# A nanobody against ribosome maturation factor RimM

The target was ribosome maturation factor RimM from Eubacteriales.

Target sequence: MQKQFLEAGKIVNTHGVTGDIKVQSWCDSPEVLTDFDTLYLSPSEPVQVKKAYVHKGCVIMHLDGVDTCEAAEALRNRILYLNREDIDLPEDLVFIQDMIGLTVYDERTESVIGTLKEVLTTNPAHDMYVIRREGASDALIPACDPFLVSVDLEAGRLTVRTIEGLIE

Starting nanobody sequence: QVQLQESGGGLVQAGGSLRLSCAASGRTSWINAIAWFRQTPGKEREFVAAINWSDGSTLYADSVKGRLTISRGNAKNTVSLQMNVLKPDDTAVYYCAARLREYVGGFPYWGQGTQVTVSS

Predicted complex (target, then binder):
């Protein structure tokens, strides 16, 4: 089940004296946050981003109406959210955040083999799924043909097709 | 959105060299990796090489190891494919493609392709 608003980062400090804030981004990609004109403090609380840039692994932002150090400090520890409607990406793409925790079903063995723990994106050609298994070590499955069959976010299922020897 | 534009294709004699370039524009902060693929008529696209945008790590298809080198280009948001000791079998349309950060999926963005022809 997809949430309309995605956690984008956390306001962890003030920056400077004119109301800038320091944001710790949602995962490993702080640059993504610099592409949005509007973020949200809650579903009913949009805020306009006047300036955003990456500095030392965090995002420094100036929000409209947050023009003093005191106003910025009042936002400390608040979560900033993205609205999915503001994301203009191809329909086939799935956010990693939405995939974590999916039940992993293997077509070859006709069984659930675990849950998706992590997606590794360090290989430039394809991702790797890290699957937490009960009573066994994590399994690694390439996120490409022929191993990836389908992702069904509504059902909470990631379907793969292993071959003998792929896991273990 | 990310837009990709290839350049540097052309006709070259066997044993020669060619340098392809891929320029990325648009939401380039979202790029995780750039790859080159190639396709000959009647065949499926073939992976050639890829480079991770953040750490510069590379991966090559076995058929091109030692002859082709992928690297970040001199210009911002560019990637180069240096092609040496070219063979007639390297004749193909070469495409660059981009993967995005924070998403799982293949390569959603592709350039229009540039023709490389290697004459014997």
């Amino acid at each position: 089940m997809q949430k309309q608003f995605l956690e984008a980062g956390k306001i962890v400090n003030t920056h400077g004296v004119t109301g800038d804030i320091k944001v710790q981004s949602w995962c490993d990609s702080p640059e993504v946050l610099t592409d949005f004109d509007t973020l949200y403090l809650s579903p009913s609380e949009p805020v306009q981003v006047k300036k955003a840039y990456v500095h030392k692994g965090c995002v420094i932002m100036h929000l409209d109406g947050v023009d003093t150090c005191e106003a910025a400090e009042a936002l400390r520890n608040r979560i900033l959210y993205l609205n999915r409607e503001d994301i203009d990406l191809p329909e086939d793409l799935v956010f990693i955040q939405d995939m974590i925790g999916l039940t992993v079903y293997d077509e070859r063995t006709e069984s659930v083999i675990g849950t998706l723990k992590e997606v590794l994106t360090t290989n430039p050609a394809h991702d790797m799924y890290v699957i937490r298994r009960e009573g066994a070590s994590d399994a690694l499955i390439p996120a490409c043909d022929p191993f990836l069959v389908s992702v069904d976010l509504e059902a909470g299922r990631l379907t793969v097709r292993t071959i003998e020897g792929l896991i273990e | 959105q990310v837009q990709l534009q290839e350049s540097g294709g052309g006709l070259v004699q066997a044993g020669g060299s060619l340098r392809l370039s891929c320029a990325a524009s648009g939401r380039t902060s979202w790029i995780n990796a750039i790859a080159w693929f190639r396709q000959t008529p009647g065949k499926e696209r073939e992976f050639v090489a890829a480079i991770n945008w953040s750490d510069g790590s590379t991966l090559y298809a076995d058929s091109v190891k030692g002859r082709l080198t992928i690297s970040r280009g001199n210009a911002k948001n560019t990637v180069s494919l240096q092609m040496n000791v070219l063979k007639p079998d390297d004749t193909a349309v070469y495409y660059c493609a981009a993967r995005l950060r924070e998403y799982v999926g293949g390569f959603p963005y592709w350039g229009q392709g540039t023709q490389v022809t290697v004459s014997s």

All structures and binding outcomes described here were predicted by computation, and none was measured.

## CDR2, CDR1 and the base of CDR3

The first mutant carried Asn52Phe in the binder's CDR2, where the asparagine had hydrogen-bonded to the backbone of target Thr122. When this mutation was applied, predicted binding went down. No reliable pose emerged, so crowding by the larger ring was only a plausible explanation. The starting design remained the template, the best design so far and the basis for the next mutant.

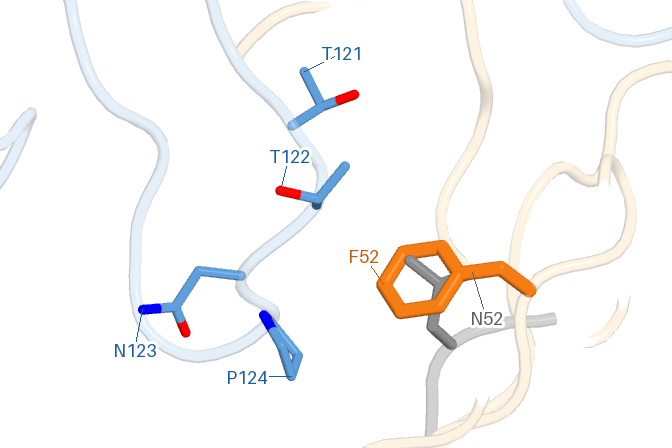
Asn52Phe beside target Thr121, Thr122, Asn123 and Pro124, with the old side chain gray, the new one orange and target residues blue. Only one of the repeated predictions is pictured each time, with dashes for its possible hydrogen bonds; the description keeps to bonds found in a majority of the models.

Trp30Lys replaced a CDR1 tryptophan that lay against target Val32, Asp35, Phe36 and Leu89 and hydrogen-bonded to Asp35. The change decreased the binder's predicted affinity. The complex could not be modelled with confidence, but a flexible, charged lysine was presumably a poor cover for this largely hydrophobic patch.

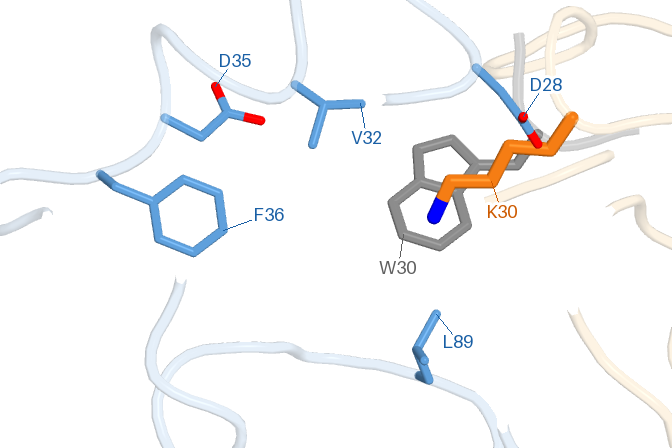
Trp30Lys with target Val32, Asp35, Phe36 and Leu89.

Asn52Glu and Arg99Glu came together. Binder Asn52 had bonded to target Thr122, while Arg99 in CDR3 had bonded to the backbone of target Asn123 and Pro124, touched His126 and formed a salt bridge with Asp127. This mutant was predicted to be looser than the template, and its placement was uncertain. Repulsion between the new Glu99 and target Asp127 was a reasonable suspect, although neither mutation was tested alone.

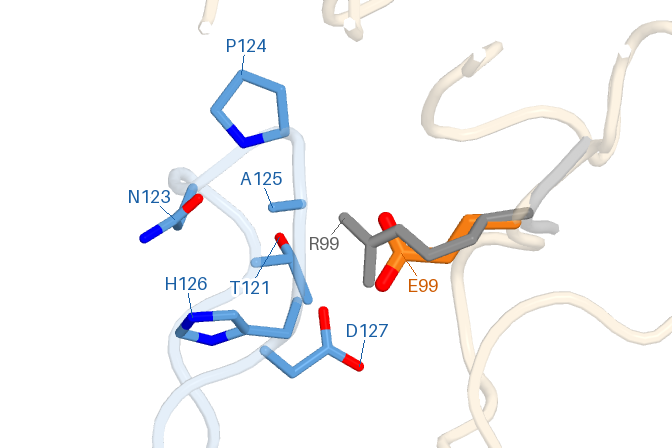
Arg99Glu beside the target loop from Thr121 to Asp127.

## CDR3 and position 30 of CDR1

Val104Thr and Pro108Ala were paired in CDR3. The valine had shared a backbone hydrogen bond with target Val94 and nestled against Ile96, Met99 and Tyr129, and the proline had rested on target Leu93. With both mutations, the modelled complex seemed more tightly bound, and this mutant became the template.

Binder Thr104 kept the valine's contacts and added hydrogen bonds to target Asp127 and Tyr129. Binder Ala108 met target Pro90, while Trp30 lost contact with target Leu89. Threonine offers a hydroxyl on a valine-sized frame, which probably suited this partly polar site, but its contribution could not be separated from the alanine's.

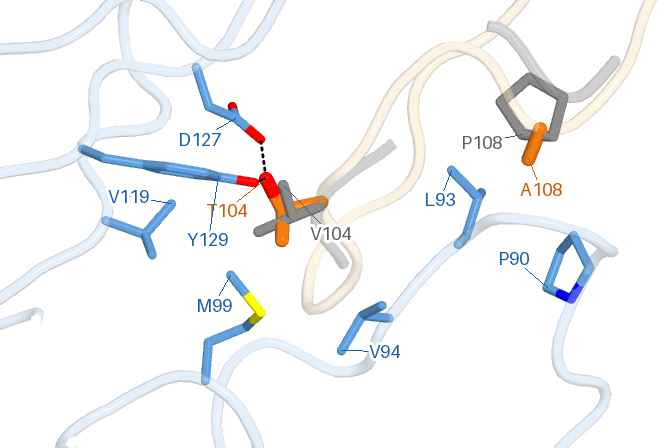
Val104Thr and Pro108Ala with target Pro90, Leu93, Val94, Met99, Asp127 and Tyr129.

Tyr103Phe removed a hydroxyl from CDR3. In the template, the tyrosine had touched target Ile87, Leu89, Pro90, Leu93 and Phe95 and hydrogen-bonded to the Asp88 backbone. Predicted binding was better than the template's, and the mutation was carried forward. The phenylalanine sat among target Ile87, Leu89, Val94 and Phe95. In such greasy surroundings, the hydroxyl's bond may not have repaid the cost of taking it out of water.

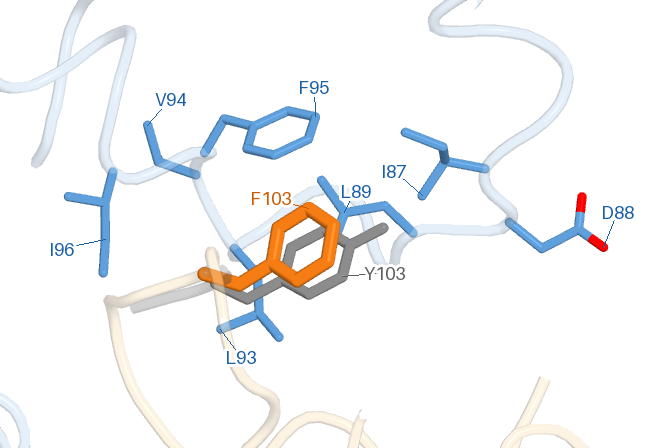
Tyr103Phe with target Ile87, Asp88, Leu89, Leu93, Val94 and Phe95.

Thr104Phe replaced the threonine that touched target Ile96 and Met99 and bonded to Asp127 and Tyr129. Once it was introduced, computed binding fell sharply. The backbone bond to target Val94 survived, and the ring reached Val94, Met99, Leu148 and Val151, but both side-chain hydrogen bonds and the Ile96 contact disappeared. New hydrophobic contacts apparently could not replace a compact polar fit.

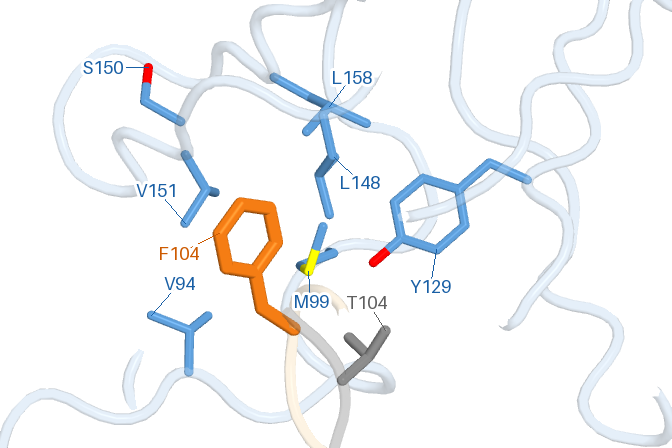
Thr104Phe with target Val94, Met99, Tyr129, Leu148 and Val151.

Trp30Tyr altered the CDR1 residue that now rested on target Val32 and Phe36 and bonded to Asp35. The substitution decreased predicted affinity. Tyrosine touched target Val32 and Asp35 but lost Phe36 and the hydrogen bond. Together with the lysine result, this suggested that the patch preferred the broad face and NH donor of an indole.

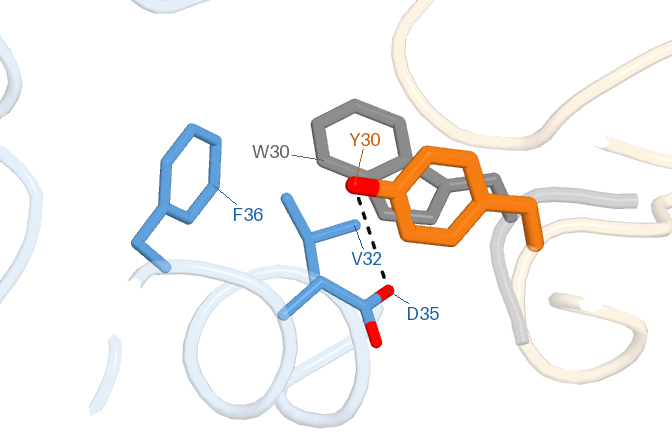
Trp30Tyr with target Val32, Asp35 and Phe36.

Thr104Leu put an aliphatic side chain where threonine had bonded to target Asp127 and Tyr129. The prediction was a far looser binder than the template. Leucine kept the backbone bond to target Val94 and touched Met99 and Tyr129, but lost Ile96 and both hydroxyl bonds. Binder Asn32 also lost its bond to target Thr121. As with phenylalanine, added bulk and the missing hydroxyl were the likely causes.

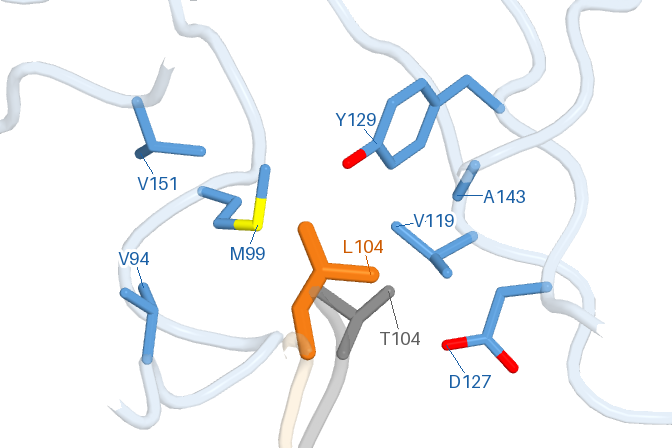
Thr104Leu with target Val94, Met99, Asp127 and Tyr129.

## Around the target's Pro124 loop

Arg99Lys exchanged the arginine that held the backbone of target Asn123 and Pro124, leaned on His126 and paired with Asp127. With lysine, the modelled complex seemed about as tightly bound, and the template was retained. Lysine touched target Pro124 and preserved the salt bridge without the backbone bonds, suggesting that positive charge mattered most here.

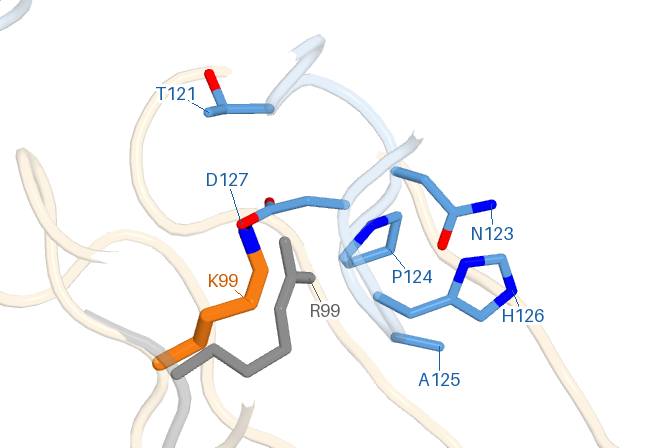
Arg99Lys with target Asn123, Pro124, His126 and Asp127.

Ala50Trp and Thr104Trp were introduced together. The CDR2 alanine had lain against target Pro124 and Ala125, and the threonine had occupied its site beside target Ile96, Met99, Asp127 and Tyr129. Predicted binding was far worse than the template's, and there was no dependable pose to inspect. The other large replacements at binder position 104 made that tryptophan suspect, leaving the effect of Ala50Trp unknown.

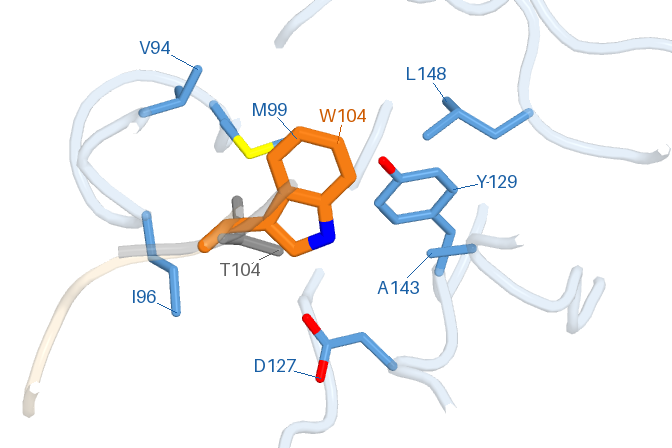
Thr104Trp with target Val94, Ile96, Met99, Asp127 and Tyr129.

Leu59Ile changed a CDR2 leucine that only grazed target Asn123, Pro124 and Ala125. When it was applied, predicted binding stayed essentially flat, and the mutation was not kept. Isoleucine settled against target Pro124, but swapping similar side chains at so marginal a contact apparently mattered little.

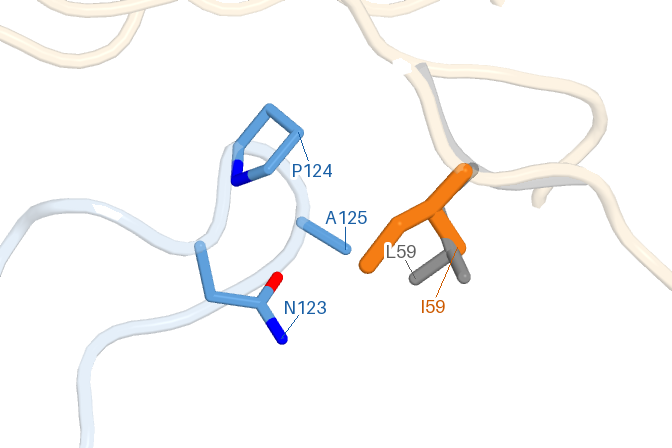
Leu59Ile with target Asn123, Pro124 and Ala125.

## Near the target's Asp86, Thr122 and Asp28

Arg27Leu removed a CDR1 arginine that hydrogen-bonded to the backbone of target Asp86. The change did not appreciably alter predicted affinity, so the template stood. Leucine contacted target Asp35 and Ile87, and binder Trp30 picked up target Leu82. Either the new packing offset the lost bond or that bond had contributed little.

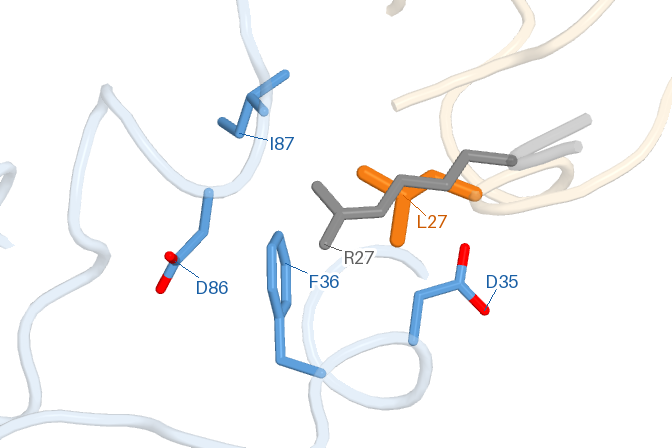
Arg27Leu with target Asp35, Phe36, Asp86 and Ile87.

Arg27Tyr was combined with Gly106Leu, replacing the same partner of target Asp86 and a CDR3 glycine that brushed target Leu93. This mutant was predicted to be looser than the template. The new side chains only skimmed those same residues, while binder Ala50 lost target Ala125 and binder Phe103 lost target Ile87. The added bulk may have shifted the binder, though neither mutation could be singled out.

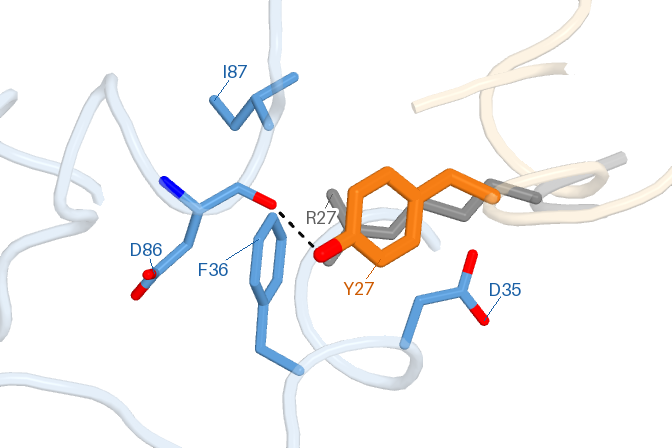
Arg27Tyr with target Asp35, Phe36, Asp86 and Ile87.

Asn52Asp put a charge on the CDR2 residue that bonded to the backbone of target Thr122. With aspartate, the computed complex seemed roughly as tight, and the template kept its asparagine. The bond was gone, leaving faint contact with target Thr122 and Pro124. Since phenylalanine had fared worse, small size probably mattered more here than that bond.

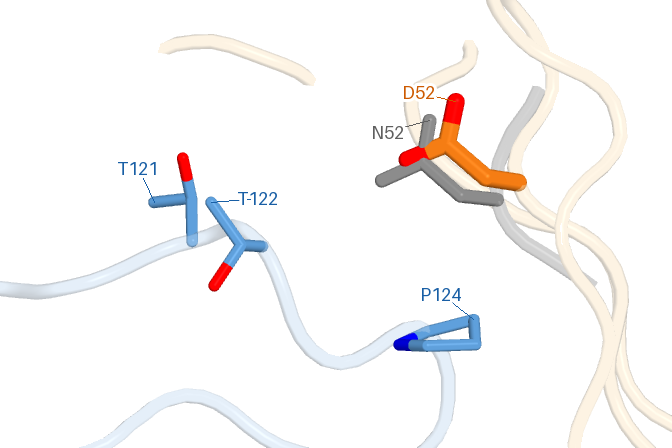
Asn52Asp with target Thr121, Thr122 and Pro124.

Arg27Lys conserved the charge of the arginine that bonded to the backbone of target Asp86. Predicted binding was on par with the template's, and the mutation was not adopted. Lysine made only glancing contact with target Asp35 and Asp86, supporting the idea that the arginine's bond was dispensable.

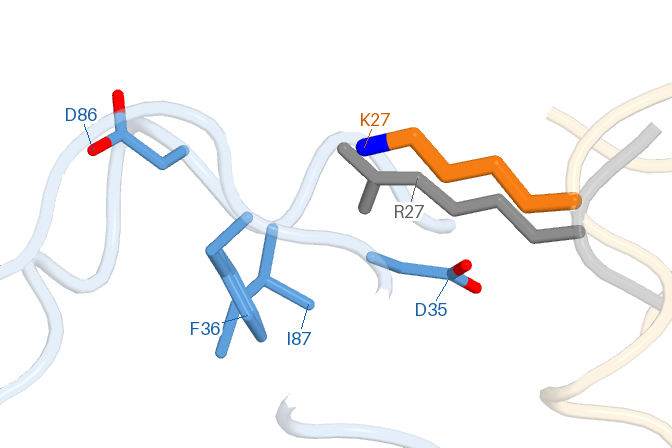
Arg27Lys with target Asp35, Phe36, Asp86 and Ile87.

Glu102Ile replaced a CDR3 glutamate that touched target Cys27, Asp28, Val32 and Phe95 and bonded to the backbones of Asp28 and Ile96. Its negative charge lay close to that of target Asp28. When the mutation was applied, predicted binding went up, and the mutant became the template.

Isoleucine retained the contacts with target Cys27, Val32 and Phe95, added Ile87, and bonded through its own backbone to Asp28 and Ile96. Next door, binder Phe103 traded target Val94 for Pro90 and Leu93. Relief of charge repulsion and better hydrophobic packing probably outweighed the bonds that binder Arg27 and Tyr109 lost to the target backbone.

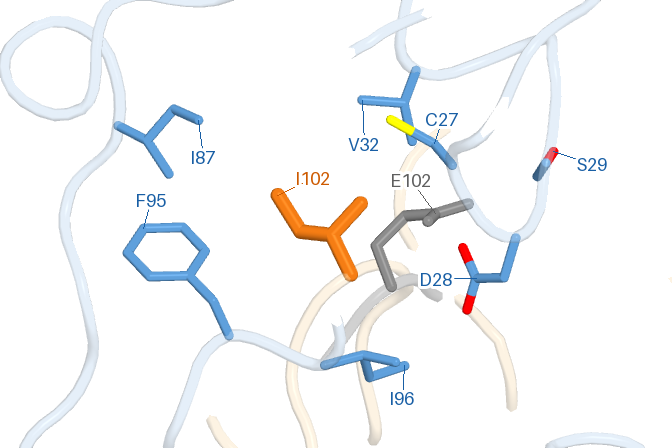
Glu102Ile with target Cys27, Asp28, Val32, Ile87, Phe95 and Ile96.

## The interface as a whole

The best design carried Glu102Ile, Tyr103Phe, Val104Thr and Pro108Ala, all in CDR3. It was predicted to bind far better than the starting nanobody, with moderate confidence in the modelled interface.

Final sequence: QVQLQESGGGLVQAGGSLRLSCAASGRTSWINAIAWFRQTPGKEREFVAAINWSDGSTLYADSVKGRLTISRGNAKNTVSLQMNVLKPDDTAVYYCAARLRIFTGGFAYWGQGTQVTVSS

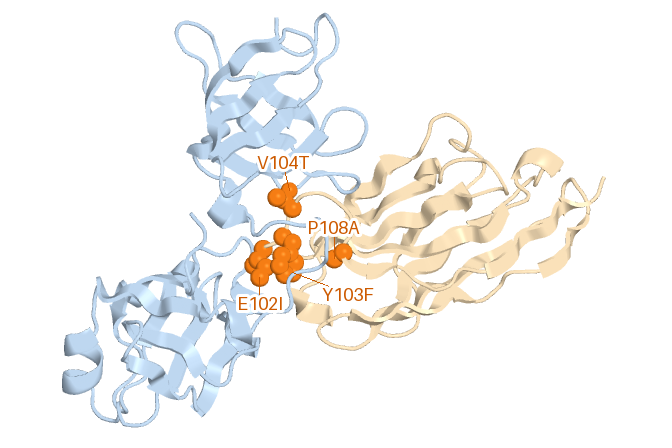
The whole final complex, with the target pale blue, the binder pale orange and side chains that differ from the start as orange spheres.

The predictions favored a CDR3 anchored by backbone hydrogen bonds to target Val94 and Ile96, with hydrophobic Ile102 and Phe103 facing the target patch around Ile87 and Phe95. At binder position 104 they favored a small threonine able to bond to target Asp127 and Tyr129, although its gain was seen only alongside Ala108. They also favored tryptophan at binder position 30, a positive charge at 99 opposite target Asp127, and a small polar residue at 52. Binder positions 27 and 59 tolerated the single mutations tried.

The predictions argued against larger hydrophobic residues at binder position 104, phenylalanine at 52, lysine or tyrosine at 30, and an acidic side chain facing a target aspartate at 102 and probably at 99.